# Minibinder mutations against a bacterial MIP18 family-like protein

The target is a bacterial MIP18 family-like domain-containing protein.

Target sequence: MKMNKQEIAQFELNTLELLKNVMDPEIEINIVDLGLIYELYYDGDKKINVVMTFSTPSCPLGDTIKTNIQETIKQKYPNFTIDIDVVFHPQWNTAMVSEEGKRILGL

Starting minibinder: GVHLRILVRVGDRVLEVRVDLARDEIGKVPYIRQKVQNFVRELRRMGFSEEDVEDGATLFYSLLRERVAQQ

This is the structural model for those sequences.
């Protein structure tokens, strides 16, 4: 049976929570609370699309972060295809940090 | 900015949630999650069960995503 919109939304929210296990190596805050995940889409089957950015435009550890996202999701959903697109618009800024992230950073 | 009114059924009630988003916030997960977290806090303050809070939050996220996509 195809998942309805609410079931897809629940999966997407659960996956966003899962990605809190992926840390930004420079700032030592997870990438979700840091606001680096711009979009996350689940197709209702076995595909997840992630649109993300980095806190700096020339992040030297970008491939490490992308690998950690892949491994974190596949540990729970091993047969999924995860496509990760890195974008630089809009530019990341501190307004994208969650309340919890702002507390940790003293913002 | 964008000003949205979203009707969300939570338990036996229908709640109107007003959402204000700046133009650079539209469609981005960090800003949508902030609005959902605020809604969750309000539902808990109103005394809804955790099951109703989770269902309401999921519905609100889905509806907000759809309405933002139409902007």
């Amino acid at each position: 049976m195809k998942m309805n919109k609410q079931e897809i939304a629940q999966f997407e929210l659960n996956t966003l929570e899962l990605l809190k296990n992926v840390m930004d190596p420079e700032i030592e805050i997870n990438i979700v609370d840091l606001g680096l995940i711009y979009e996350l889409y689940y197709d209702g089957d076995k595909k997840i699309n992630v649109v993300m950015t980095f806190s700096t435009p020339s992040c030297p550890l970008g491939d490490t972060i992308k690998t950690n996202i892949q491994e974190t999701i596949k540990q729970k959903y091993p047969n999924f295809t995860i496509d990760i697109d890195v974008v630089f618009h809009p530019q990341w800024n501190t307004a994208m940090v969650s309340e919890e992230g702002k507390r940790i950073l003293g913002l | 900015g964008v000003h949205l009114r979203i009707l969300v059924r939570v338990g036996d009630r229908v709640l109107e949630v007003r959402v204000d988003l700046a133009r650079d916030e539209i469609g981005k997960v960090p800003y949508i999650r902030q609005k959902v977290q605020n809604f969750v806090r309000e539902l808990r303050r109103m005394g809804f069960s955790e099951e109703d809070v989770e269902d309401g939050a999921t519905l609100f996220y889905s509806l907000l995503r759809e309405r933002v996509a139409q902007q």

All structures and binding effects here are computed, not measured, and would need checking at the bench.

## The two binder helices and the loop before helix 1

The first candidate changes V to L at position 29, in the binder's helix 1, and is predicted to boost binding greatly. Valine already contacts target L16, Y38 and E39 and makes a backbone-to-backbone hydrogen bond with Y38. Leucine keeps all that and also reaches I37 and L40, so it probably fills this largely nonpolar site better. Elsewhere, binder Y61 gains a hydrogen bond to target E12, while binder R33 loses its salt bridge to E17. This becomes the template, meaning the best design so far, on which new candidates are built.

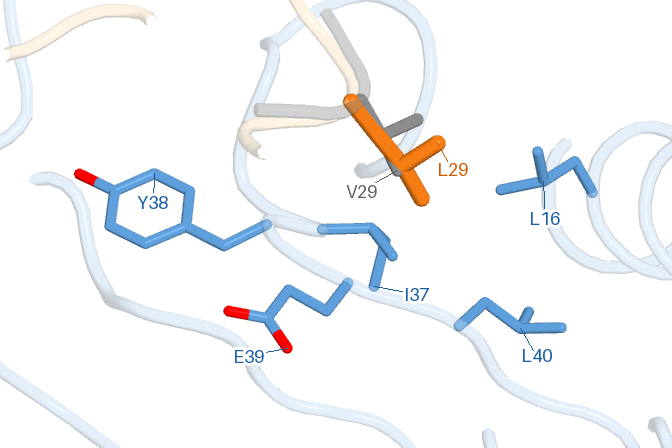
V to L at position 29, with the old side chain gray, the new one orange, and target L16, I37, Y38, E39 and L40 blue. In every panel, a dashed line is a polar contact in that particular model; the text counts only contacts that most of the models share.

L to K at position 59, in helix 2, is predicted to be neutral. Either side chain rests against target Q6, which suggests that lysine's hydrocarbon stem can stand in for leucine. The template keeps L59.

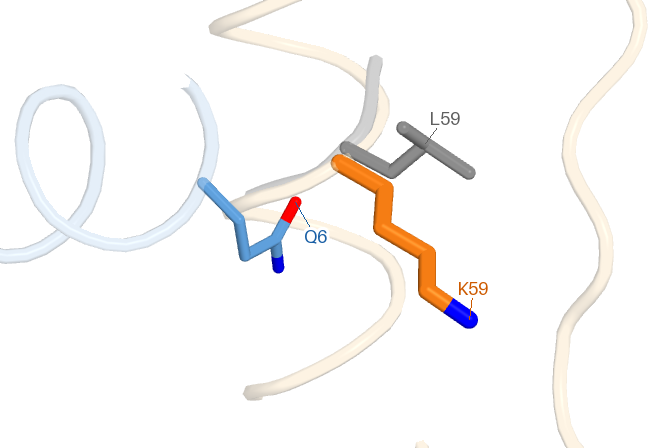
L to K at position 59, beside target Q6.

With K to L at position 28, in the loop before helix 1, predicted affinity is higher. Leucine retains lysine's contacts with target Y38 and P90 but gives up a salt bridge to E39. Those two rings may suit a nonpolar neighbor well enough to outweigh the ion pair. L28 joins the template.

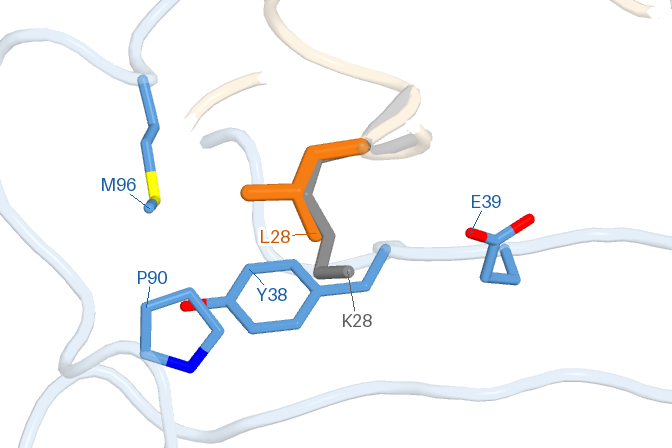
K to L at position 28, with target Y38, E39, P90 and M96.

Changing L to R at position 28 is predicted to be strongly deleterious. Arginine still meets target Y38 and P90 and restores the E39 salt bridge, and binder R65 picks up a contact with target Y41. Both positive residues thus trail leucine despite pairing with E39, perhaps because stripping water from a charge here costs more than the bridge returns. L28 stays.

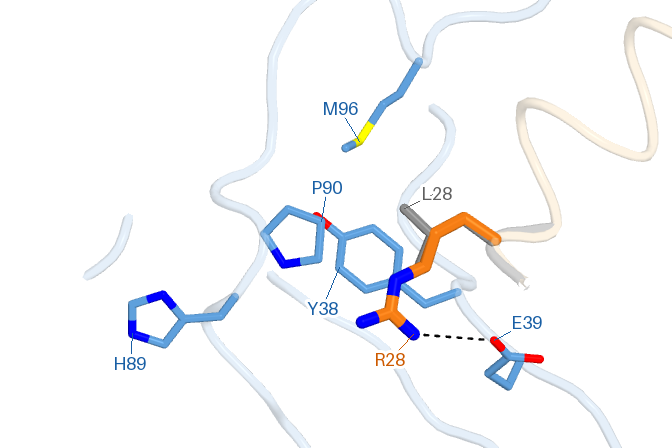
L to R at position 28, with target Y38, E39, H89, P90 and M96.

The next candidate combines L to F at position 59 with E to M at position 66 and is predicted to diminish binding. Phenylalanine contacts target Q6, as leucine does. Methionine only grazes target K5, where glutamate makes a salt bridge, and binder R65 loses a hydrogen bond to the target L40 backbone. The missing charge pair is a plausible cause, but neither mutation is tested alone. Neither is kept.

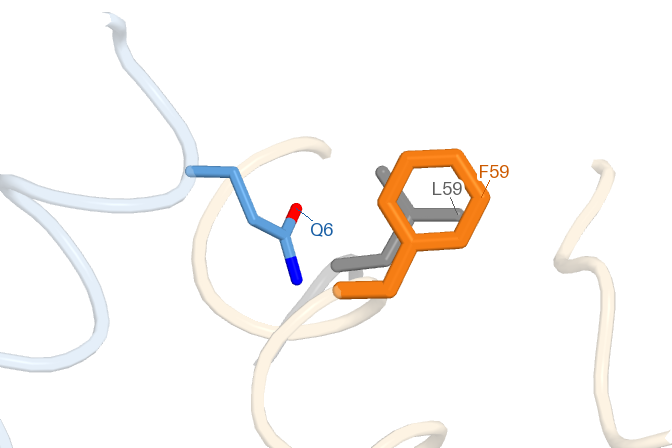
L to F at position 59, next to target Q6.

## Along helix 1

L to K at position 29 together with Q to K at position 34 is predicted to destabilize the complex severely. The candidate cannot be placed reliably on the target, so its contacts are unknown. In the template, L29 sits among target L16, I37 and L40, and binder Q34 hydrogen-bonds to the backbone of target A95. A charge in the leucine's site is likely costly, although the second lysine may contribute. The template is unchanged.

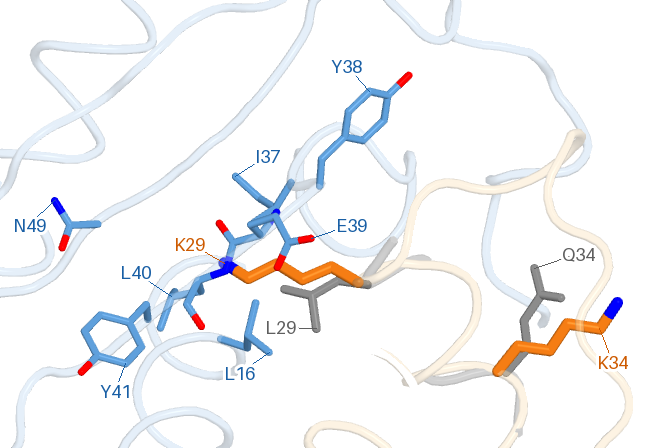
L to K at position 29 and Q to K at position 34, laid onto the template's pose, with target L16, I37, Y38, E39, L40, Y41 and N49.

R to Y at position 33 is predicted to be beneficial. Arginine holds a positive charge close to the similarly charged target K20. Tyrosine lies against L13, L16, K20 and V32 and hydrogen-bonds to E17, so either the packing or relief from repulsion could explain the gain. Nearby, binder P30 reaches target I37, and binder Q34 adds hydrogen bonds to the backbone of target M96 and V97. Binder R41 loses its salt bridge to target E99, and binder R65 its hydrogen bond to L40. Y33 is carried forward.

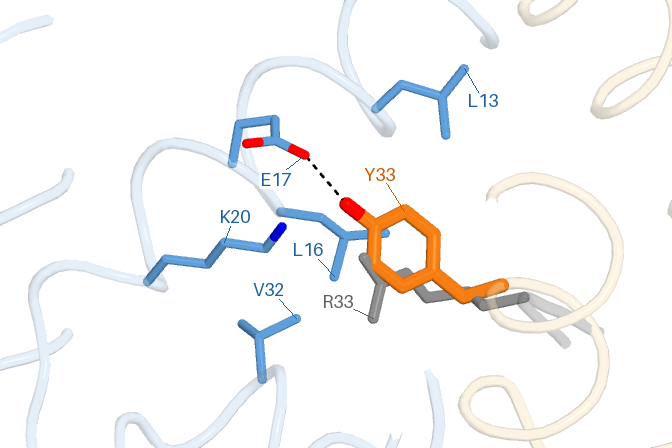
R to Y at position 33, among target L13, L16, E17, K20 and V32.

Predicted affinity is lower for Y to W at position 31. Both rings contact target A95 and M96, but with tryptophan, binder Q34 loses its hydrogen bonds to the backbone of target A95, M96 and V97. The bulkier ring may disturb the local fit without reaching any new partner. The template retains Y31.

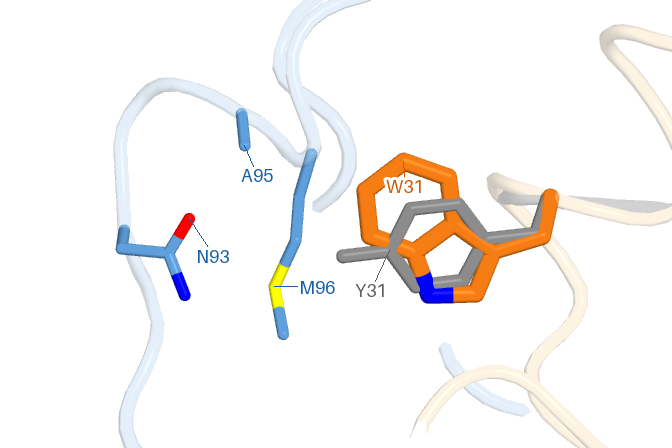
Y to W at position 31, with target N93, A95 and M96.

Pairing Y to K at position 33 with R to K at position 41 is predicted to be harmful. K41 forms a salt bridge with target E99, but K33 merely brushes target L16 and V32. The extra P30 and Q34 contacts that came with tyrosine also disappear. Returning a positive charge to the neighborhood of target K20 may be the problem, though the two effects cannot be separated. Both mutations are dropped.

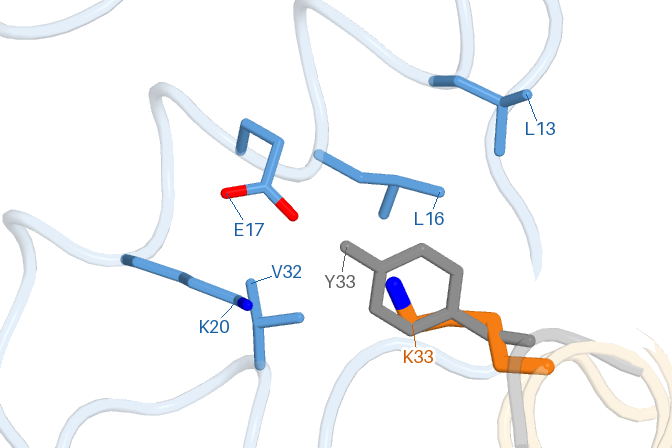
Y to K at position 33, with target L13, L16, E17, K20 and V32.

## Helix 2 and the edges of the interface

R to E at position 18 plus S to A at position 62 is predicted to be harmless, with no gain either. Position 18, on binder strand 2, has no lasting contact with the target in either form. Serine 62 skims target K5, Q6 and A9, and alanine skims K5 and A9, so the interface hardly changes. The template stands.

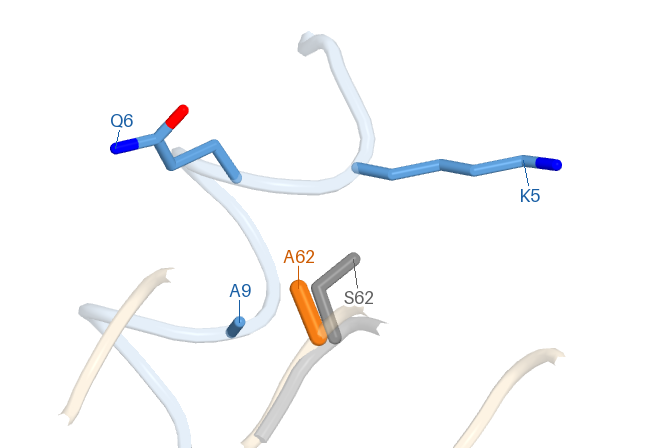
S to A at position 62, facing target K5, Q6 and A9.

G to N at position 27 leaves predicted affinity about where it was. This loop glycine has only glancing contact with target Y38 and E39, and asparagine with Y38 alone. The added side chain apparently finds little to hold, and it is not adopted.

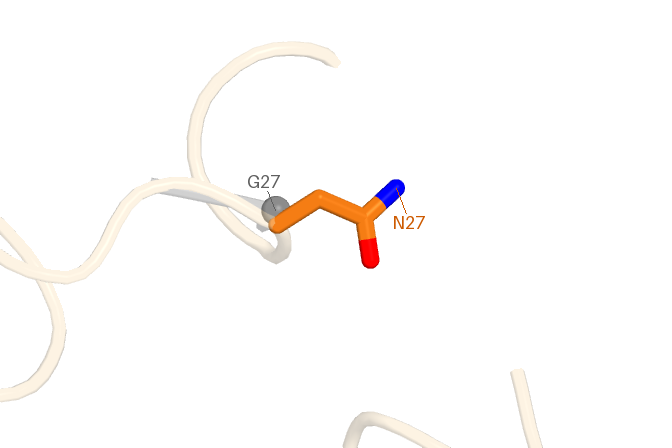
G to N at position 27, with no target residue near enough to be drawn.

Together, D to E at position 55 and S to M at position 62 are predicted to stabilize the complex. Neither acid at 55 engages the target steadily. Methionine settles against target K5, Q6 and A9, which serine scarcely reaches. A long, flexible side chain filling that gap is the likelier explanation, although no candidate isolates it. Both mutations enter the template.

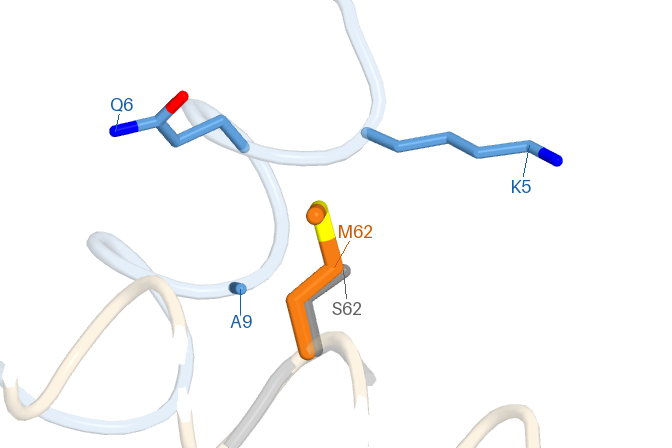
S to M at position 62, with target K5, Q6 and A9.

For T to V at position 58, the predicted effect is neutral. Valine keeps threonine's contacts with target A9 and Q10 and loses the one with Q6. The two residues have similar branched shapes, so the hydroxyl seems dispensable. T58 remains.

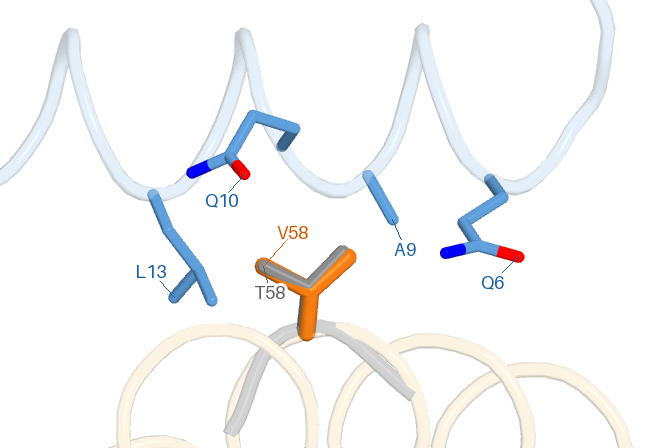
T to V at position 58, with target Q6, A9, Q10 and L13.

A to V at position 57 is predicted to make little difference. Both residues sit at the fringe of target L13, and the extra bulk creates no firmer contact. The template keeps alanine.

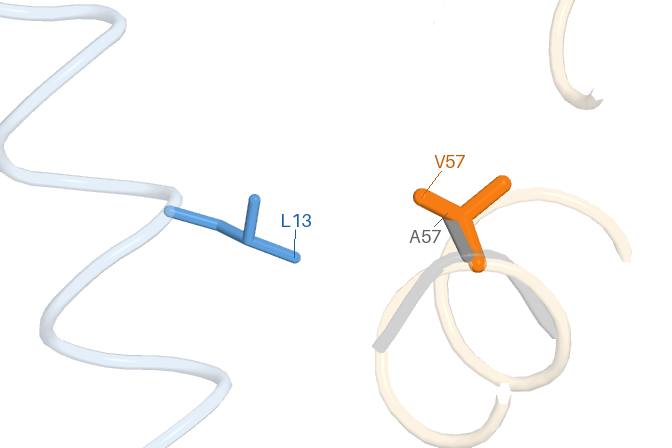
A to V at position 57, near target L13.

## The surface around target L16

Mutating L to E at position 29 is predicted to diminish binding sharply. Glutamate keeps the backbone hydrogen bond and the contacts with target Y38 and E39, but loses L16, I37 and L40. Binder T58 also loses contact with target Q6, and binder Y61 its hydrogen bond to E12. New hydrogen bonds from binder Y33 to target K20 and from binder R65 to the L40 backbone do not compensate. A carboxylate probably suits this greasy site poorly, consistent with the earlier lysine candidate. L29 stays.

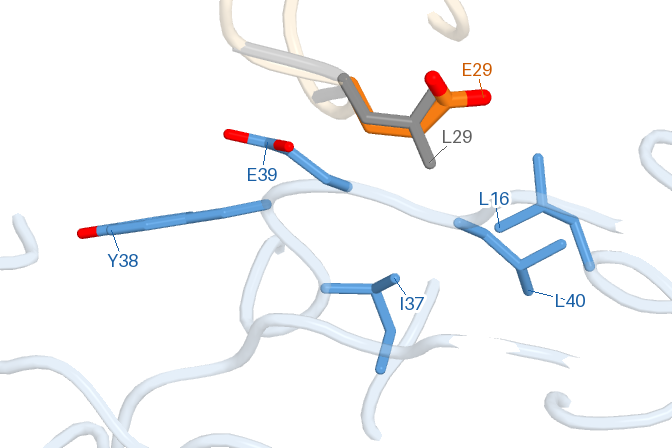
L to E at position 29, with target L16, I37, Y38, E39 and L40.

Y to V at position 33 is predicted to be neutral. Valine only grazes target L16, giving up tyrosine's broad packing and its E17 hydrogen bond, so those contacts do not explain the ranking. Since both uncharged residues do similarly well, the earlier gain probably owes more to removing arginine's charge than to adding a ring. Y33 is retained.

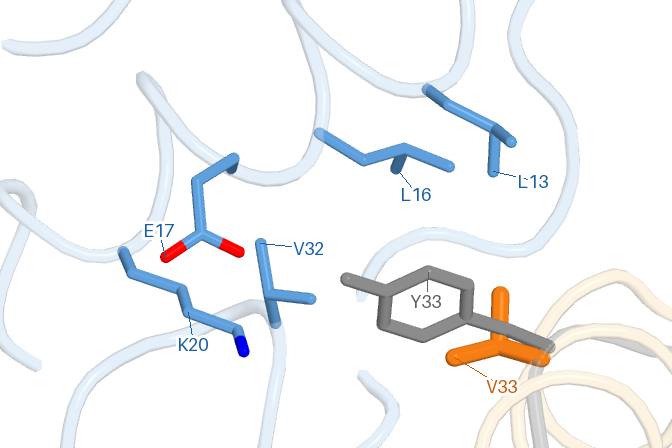
Y to V at position 33, with target L13, L16, E17, K20 and V32.

## The whole interface

The best design is the template formed by D to E at position 55 and S to M at position 62, which also carries L28, L29 and Y33. Its modelled interface is confident, and its predicted affinity is much higher than the starting design's.

Final sequence: GVHLRILVRVGDRVLEVRVDLARDEIGLLPYIYQKVQNFVRELRRMGFSEEDVEEGATLFYMLLRERVAQQ

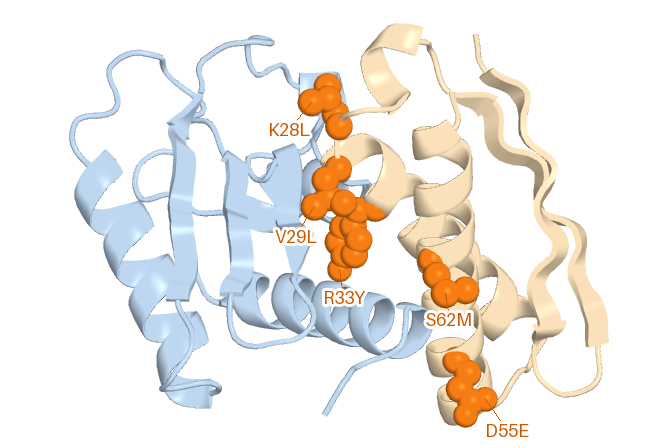
The final complex, with the target pale blue, the binder pale orange and the side chains that differ from the start as orange spheres.

Above all, the predictions favor leucine at binder position 29, reaching target L16, I37 and L40 while its backbone pairs with Y38. They also favor a nonpolar residue at 28 against target Y38 and P90, and an uncharged one at 33 near K20. Tyrosine suits 31, where it leaves binder Q34 able to hydrogen-bond with the target backbone from A95 to V97.

On helix 2, the favored design lays T58, Y61 and M62 against the target helix around A9, and pairs binder R65 and E66 with target E12 and K5, respectively. Support for a long side chain at 62 and an acid at 66 comes only from double mutations. Positions 18, 27, 57 and 58 tolerate the substitutions tried, and 59 accepts lysine.

The predictions argue against charge at 29, positive charge at 28 or 33, and tryptophan at 31. As position 28 shows, an extra salt bridge need not mean higher predicted affinity.